Our target is a DUF2018 domain protein from Campylobacter, with this sequence: MQISNQLNSVLQEYVQKTSLGDTSFSDMLEENLSKFDELEDKMKSITEQAKKDSDMFKVFDFMQIMNQLIYGNVSDKERSKLLAKAKEISQSV

The binder is a nanobody, numbered sequentially along its chain, and it starts out like this: QLQLVESGGGLVQAGGSMRLSCAASRNIGDFVVGWHRQAPGKQRELVAKIEGDDTDYADSVKGRFTISRDNTKNTVYLQMNSLKVEDTAVYYCAAIDVDLPSAYWGQGTQVTVSS

The predicted pose of the binder on its target:
């Protein structure tokens, strides 16, 4: 599978998971941990594959952006900018 | 935090040689380091990378460019020989810590090859 398609899949899954619901504070903490577990496993797998690929630097840029989106508590404006950057990277790989 | 500073770019005639340097603010011996370039109107592309003793090159530069590392100076080099006009671009140094993951980029240095 081409890495470009895998990066786009990661982005689509992130957007889907973040558009689907509100949670209480307590539930949000546990839900966030489980909500992204499959996404994080996918990201790790792509990162390992990318270590053997000429595009590894772009993939690691992408993963840094994804970590900011998942853990970085960014504003809506920052989220939009990060998503646009991640999309651009996924199309250039 | 890691800072990377490229140097050594400038104007050179086709067929000539030039060496680029990427100086790091700390030891990067365990990082994967790569040289990239971006010509006007084109996407940034990987030119060469070094991981430990392993090197890899884009097909367009194989046999002409050599990446090397001097860990005592925290510096990675790109020796460019037999330069062509199509090698004209801004050259960027990048380093990644594969365990974090995080990528660090320098500011770029202009290389212009005149015919």

The site takes in the target's helical residues K51, M56, F57, K58, F60, D61, Q64, Q91 and S92, along with S54 and D55 in a loop. Every structure and binding outcome here is a computer prediction, not a measurement. We compare each candidate with its parent, the best design so far.

We begin with A94W, V98T and A103H, all in the binder's CDR3. The starting design has no reliable placement on the target, so we have no old contacts to consult. This candidate is predicted to bind worse. It finds no settled position either, leaving the result unexplained, and we keep the starting design.

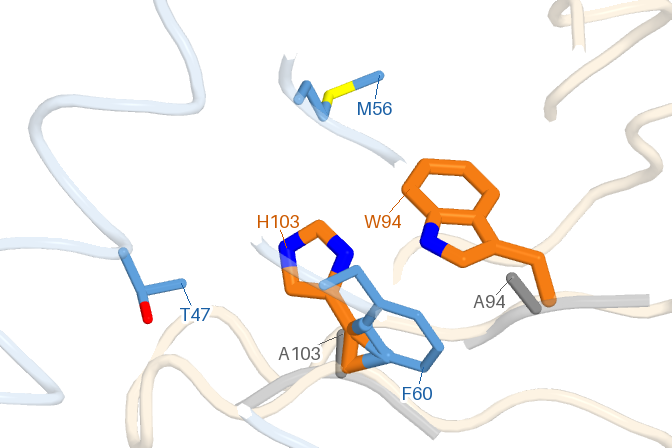
A103H and A94W near target T47, M56 and F60, with the old binder laid onto the new pose, old side chains gray, new ones orange and target residues blue. The close-ups each come from a single predicted structure, whose polar contacts are dashed; the discussion ignores those that don't recur across predictions.

From the same unplaced parent come V98Y and P101N. The pair is predicted to bind better and becomes the parent. Now we have an interface: binder Y98 lies against target K51 and F60, and binder N101 makes a backbone-to-backbone hydrogen bond with target Q64. A tyrosine ring can cover both a phenylalanine and a lysine's hydrocarbon stem, while removing proline frees a backbone NH. Either could contribute.

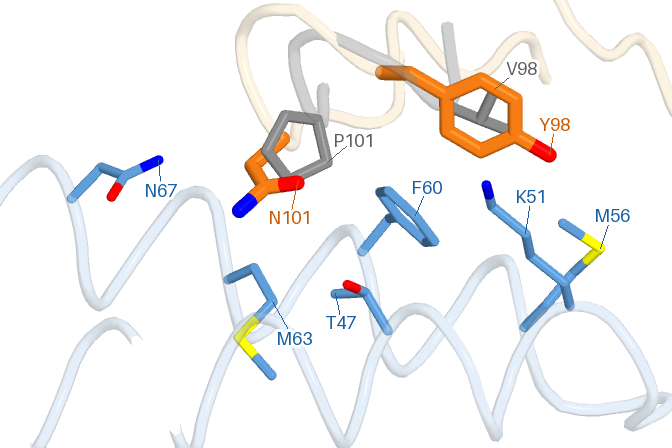
P101N and V98Y with target K51, M56, F60, M63 and N67.

Next are V32I in CDR1, where valine touches target M56, and Y98F, where tyrosine meets target K51 and F60. Predicted binding is essentially unchanged, and the parent stays. Both new side chains keep those partners, while binder A103 gains a backbone hydrogen bond to target Q64 and binder L46 leaves target S54. At position 98, the ring seems to matter more than the hydroxyl.

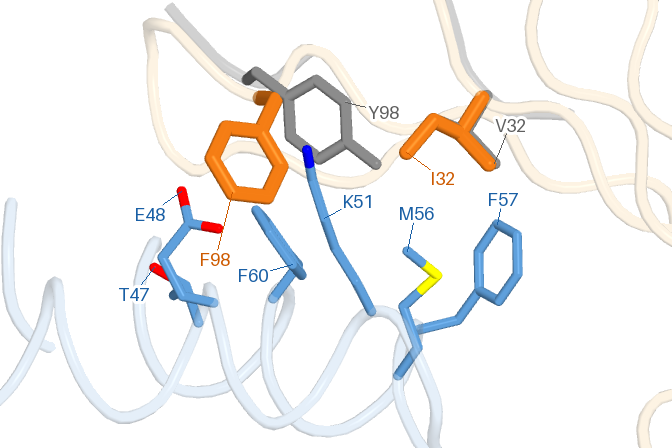
Y98F and V32I with target K51, M56, F57 and F60.

Now take I96F, L100D and N101G. The isoleucine nestles against target M56, F57 and F60, the leucine grazes target N67, and the asparagine has its backbone bond to target Q64. This combination is expected to reduce affinity sharply. No dependable pose remains. Phenylalanine may crowd the hydrophobic patch, or glycine may loosen the loop, but we cannot separate them from the added charge.

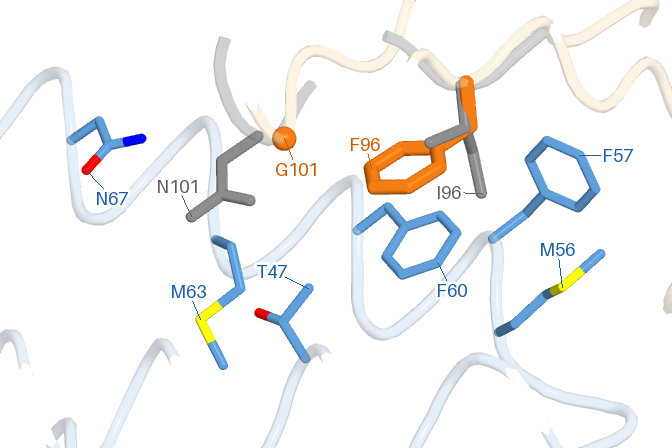
I96F and N101G beside target M56, F57, F60 and N67.

What about A94R, I96R and A103L? In the parent, A94 touches target F57, I96 spans target M56, F57 and F60, and A103 touches target F60. The candidate comes out far behind in the prediction. It loses its defined placement, plausibly because long, charged arginines are costly to bury against nonpolar side chains.

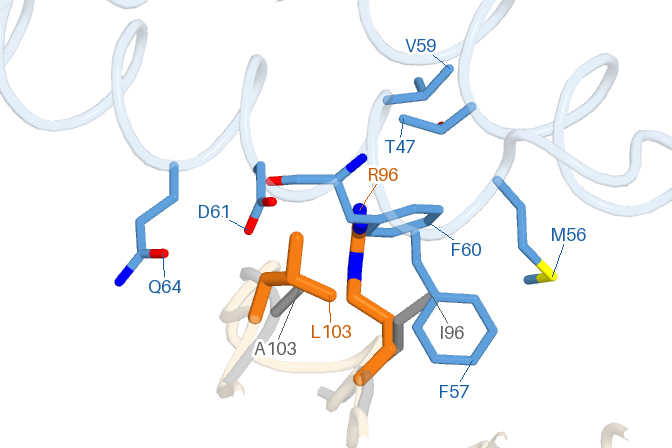
I96R and A103L, laid onto the parent's pose, with target M56, F57, F60, D61 and Q64.

V32M and Y98E replace the valine on target M56 and the ring on target K51 and F60. Together they are predicted to destabilize the complex. The pose becomes uncertain. You might expect glutamate to pair with that lysine, but any such attraction apparently fails to make up for losing the ring and lengthening residue 32.

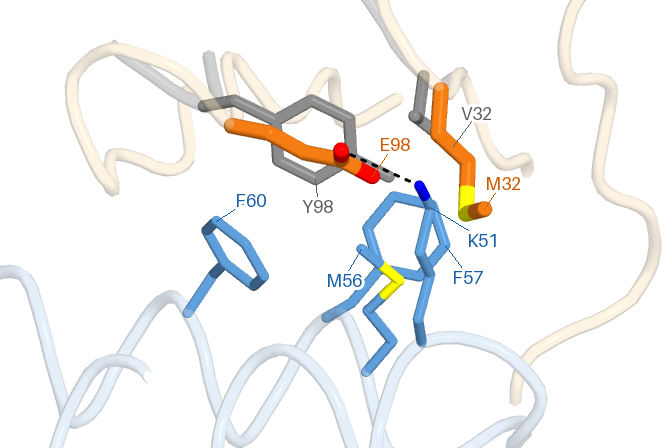
Y98E and V32M with target K51, M56, F57 and F60.

With G34Y and L100V, we change a glycine that skims target F57 and a leucine that skims target N67. Predicted binding is much worse. The binder has no clear placement, and one possible reason is that the space beside the glycine cannot hold a tyrosine.

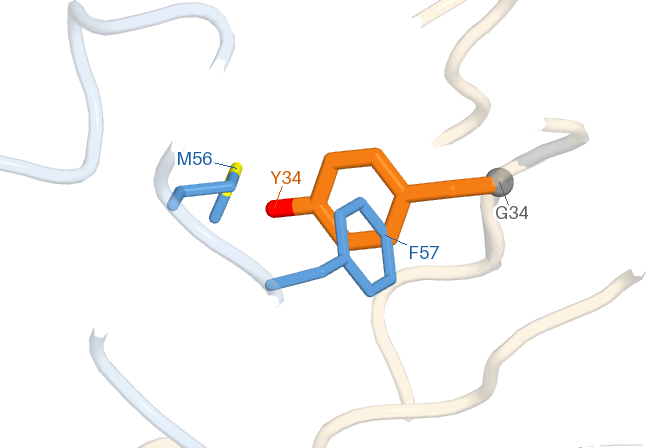
G34Y, laid onto the parent's pose, near target M56 and F57.

D30N and V32P both sit in CDR1, where the aspartate has no lasting target contact and the valine rests on target M56. They are expected to enhance affinity, and we carry both forward. Binder N30 still has no steady partner, P32 keeps the methionine contact, and binder K49 now reaches target F57. Proline may steady the loop, or removing a negative charge may help near this site's aspartates. The contacts don't decide between them.

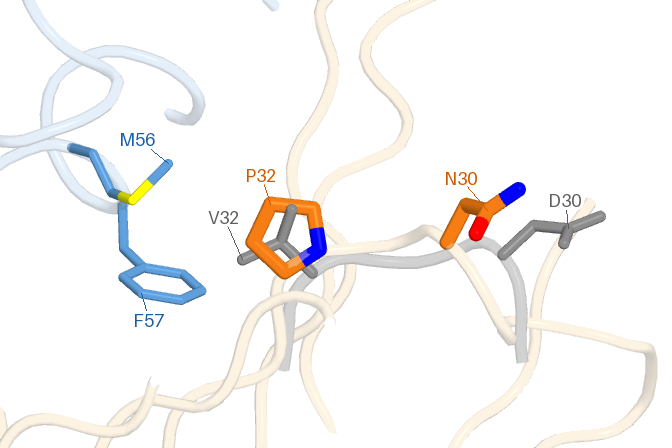
V32P and D30N with target M56 and F57.

On this parent we try K49W and S102L. The CDR2 lysine lies along target M56 and F57, and the serine sits against target Q64. These mutations are predicted to be very damaging. No reliable pose survives. A rigid indole may not fit where a flexible lysine does, and leucine may be a poor neighbor for a polar glutamine.

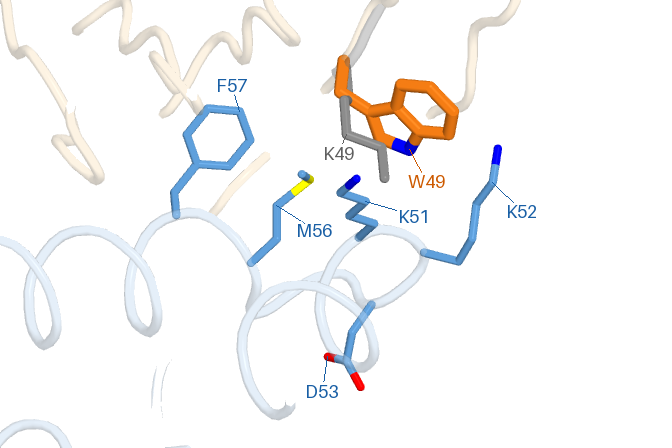
K49W, laid onto the parent's pose, with target K51, D53, M56 and F57.

Then come V33S, L100D and S102R. The valine brushes target F57, the leucine's backbone hydrogen-bonds to target N67, and the serine contacts target Q64. This candidate comes out ahead in the prediction and becomes the parent. S33 and R102 keep their predecessors' partners, while D100 has no steady one.

Much of the change is elsewhere. Binder P32 adds target F57, and the binder's framework H36 leans on and hydrogen-bonds to target D55. Meanwhile, binder L46, K49 and N101 let go of target S54, M56 and M63, respectively. The gain may come from the binder settling differently, and no single mutation can claim it.

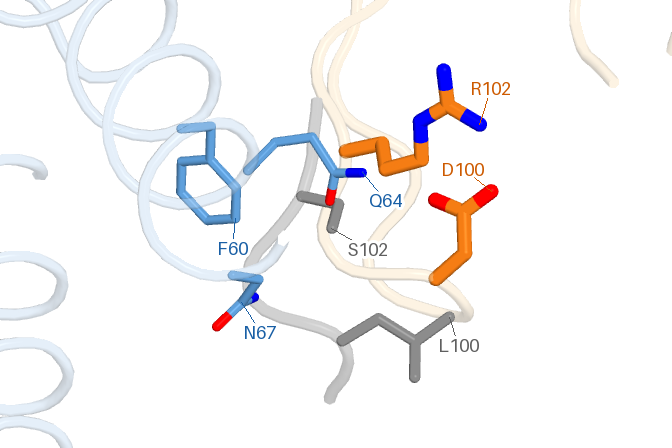
S102R and L100D with target F60, Q64 and N67.

Consider P32W and N101L, replacing the proline on target M56 and F57 and an asparagine in glancing contact with target F60. They are predicted to destabilize the complex severely. The pose is no longer well defined. Tryptophan may be too bulky here, and leucine may not support the loop shape that asparagine allows.

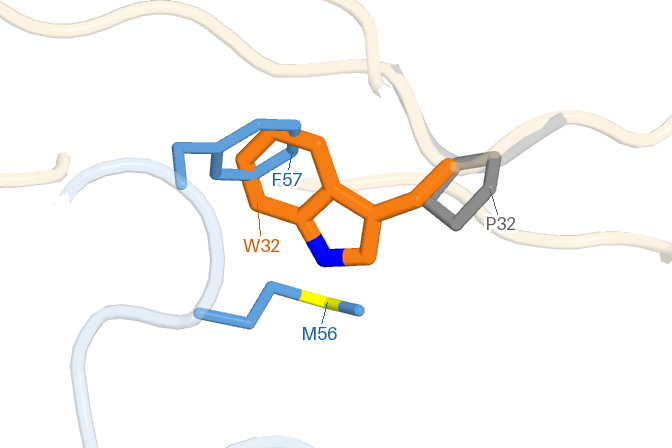
P32W, laid onto the parent's pose, beside target M56 and F57.

Y98Q and R102K alter the tyrosine against target K51 and F60 and the arginine against target Q64. The result is predicted to bind worse. Binder K102 still meets the glutamine, but Q98 holds no steady contact. Binder P32 and A103 also lose target F57, and binder I96 loses target M56. The missing ring is the likelier cause, in keeping with the earlier glutamate and phenylalanine candidates.

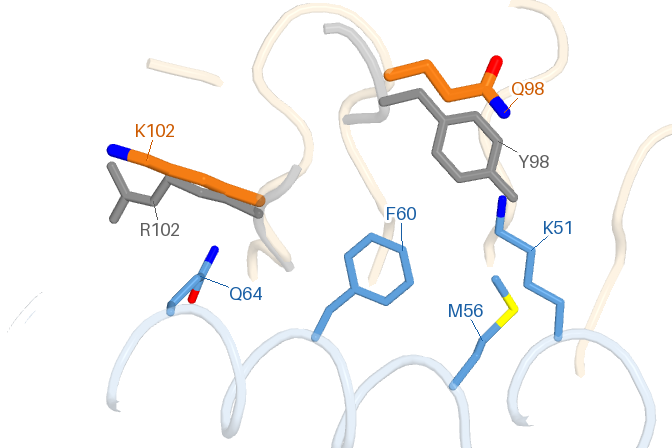
Y98Q and R102K with target K51, M56, F60 and Q64.

Now we pair S33V, at a serine just reaching target F57, with I96F, at the isoleucine on target M56, F57 and F60. A large drop in affinity is expected. The binder cannot be placed with confidence, as happened with I96F before. That suggests the patch needs isoleucine's shape as well as its hydrophobicity, although losing the serine may also count.

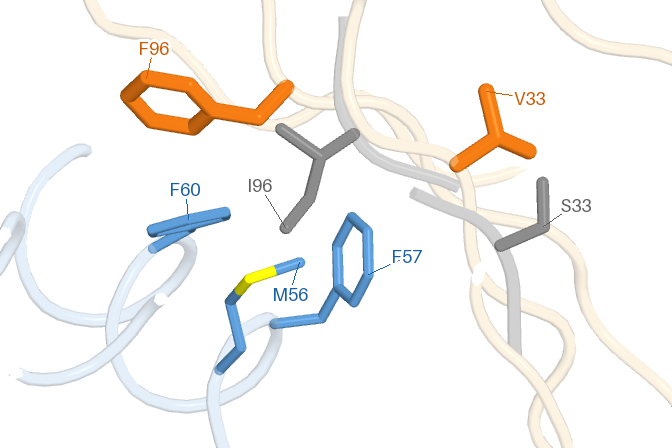
I96F and S33V with target M56, F57 and F60.

N101P and R102S restore two starting residues, where asparagine lightly touches target F60 and arginine rests on target Q64. The candidate falls far behind in the prediction. Yet binder P101 sits against that phenylalanine, S102 hydrogen-bonds to the glutamine, and Y98 adds target M56. The cost may lie farther away, since binder P32 loses target F57 and binder K49 loses a hydrogen bond to the backbone of target K51.

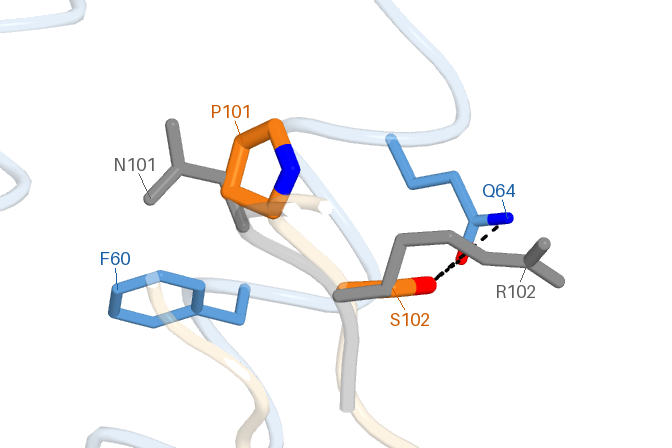
R102S and N101P beside target F60 and Q64.

A95L and I96R change neighbors in CDR3: an alanine at the fringe of target F57, and the isoleucine across target M56, F57 and F60. The pair is predicted to be highly damaging. As with the earlier I96R candidate, no trustworthy pose emerges. Buried charge is again a reasonable suspect, and the larger leucine may add strain.

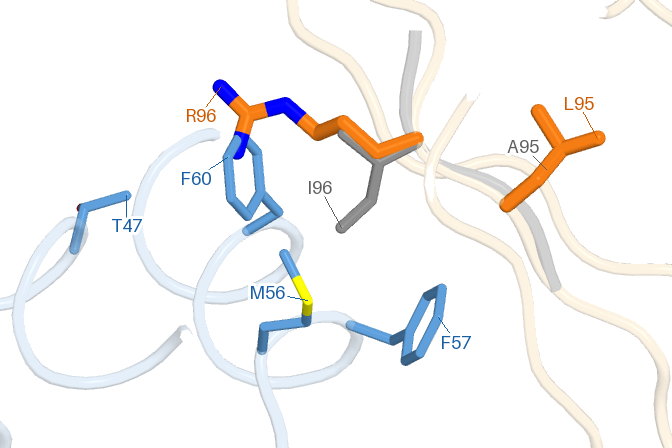
I96R and A95L, laid onto the parent's pose, with target T47, M56, F57 and F60.

Next, P32N replaces the proline on target M56 and F57, and A95V replaces the alanine grazing that phenylalanine. This candidate is predicted to bind much worse. Binder N32 only brushes the proline's partners, and V95 gains nothing. Binder K49 and Y98 both lose their hold on target K51. A polar amide probably suits this nonpolar surface poorly, though the valine could also shift the loop.

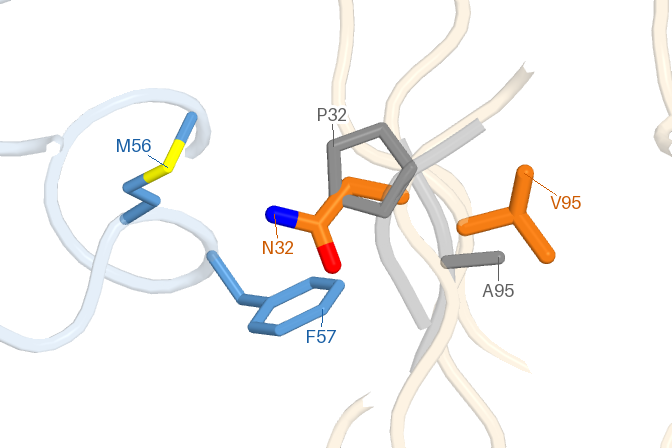
P32N and A95V with target M56 and F57.

P32V and S33V put valines back where proline contacts target M56 and F57 and serine skims the latter. Affinity is expected to fall steeply. The local contacts persist, but others rearrange. Binder H36 no longer leans on target D55, and binder K49 trades target K51 and F57 for the backbone of target D53. Binder L46 and Y98 pick up target S54 and M56, respectively. Perhaps these CDR1 residues matter through how they seat the rest of the binder.

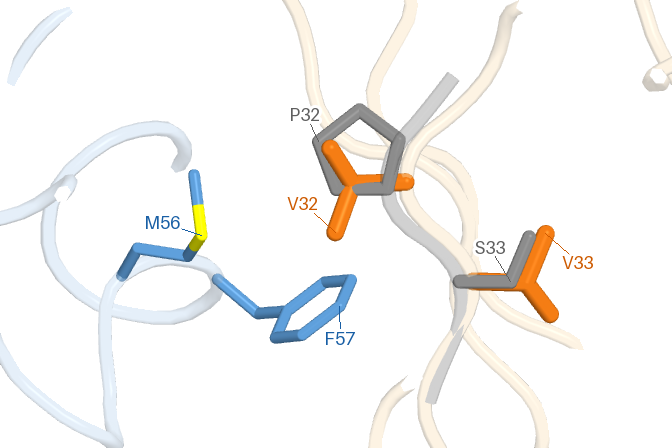
P32V and S33V with target M56 and F57.

Now take P32M and K49D. The proline touches target M56 and F57, while the lysine lies on target F57 and hydrogen-bonds to the backbone of target K51. The mutations are predicted to destabilize the complex greatly. Both new residues keep the nonpolar contacts, but the hydrogen bond disappears. Aspartate is shorter than lysine and cannot donate that bond, which may explain the loss, though the proline is gone too.

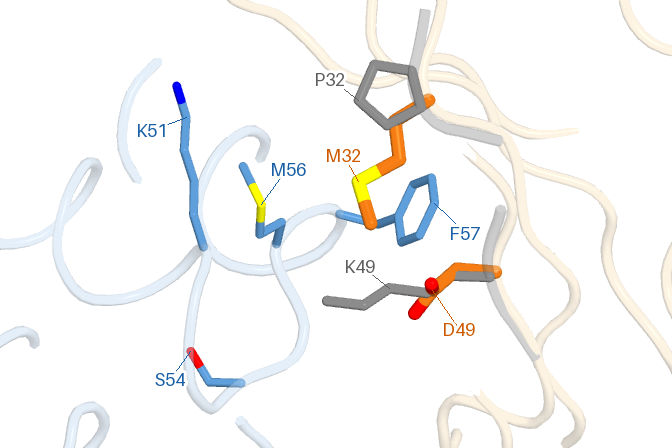
K49D and P32M with target K51, S54, M56 and F57.

The best design overall therefore carries D30N, V32P, V33S, V98Y, L100D, P101N and S102R. It is predicted to bind far better than the start, with moderate confidence in its modelled interface.

Here is its sequence: QLQLVESGGGLVQAGGSMRLSCAASRNIGNFPSGWHRQAPGKQRELVAKIEGDDTDYADSVKGRFTISRDNTKNTVYLQMNSLKVEDTAVYYCAAIDYDDNRAYWGQGTQVTVSS

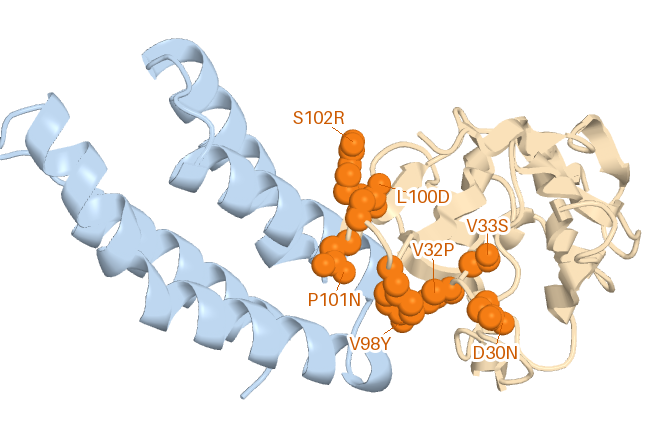
The whole final complex, with the target pale blue, the binder pale orange and side chains that differ from the start as orange spheres.

So what does this target want? The predictions favor a close nonpolar fit around its M56, F57 and F60. Binder I96 spans that patch, P32 covers the methionine and F57, and Y98 bridges target F60 and K51. The binder's H36, L46, K49, A94, A103 and W105 also gather around target F57. Hydrogen bonds line the rim, from binder H36 to target D55, binder W105 to target D61, and binder K49 to the backbone of target K51. The binder's framework also reaches target S92 through Q43, and target K58 through the backbone of R44.

Because the mutations always come in groups, preferences at single positions remain inferences. On the binder, the predictions favor isoleucine at 96, an aromatic ring at 98, proline and serine at 32 and 33, lysine at 49, and asparagine and arginine at 101 and 102. They disfavor charge or an aromatic ring at 96, nonaromatic polar residues at 98, tryptophan or aspartate at 49, and extra bulk at the small residues 34, 94, 95 and 103.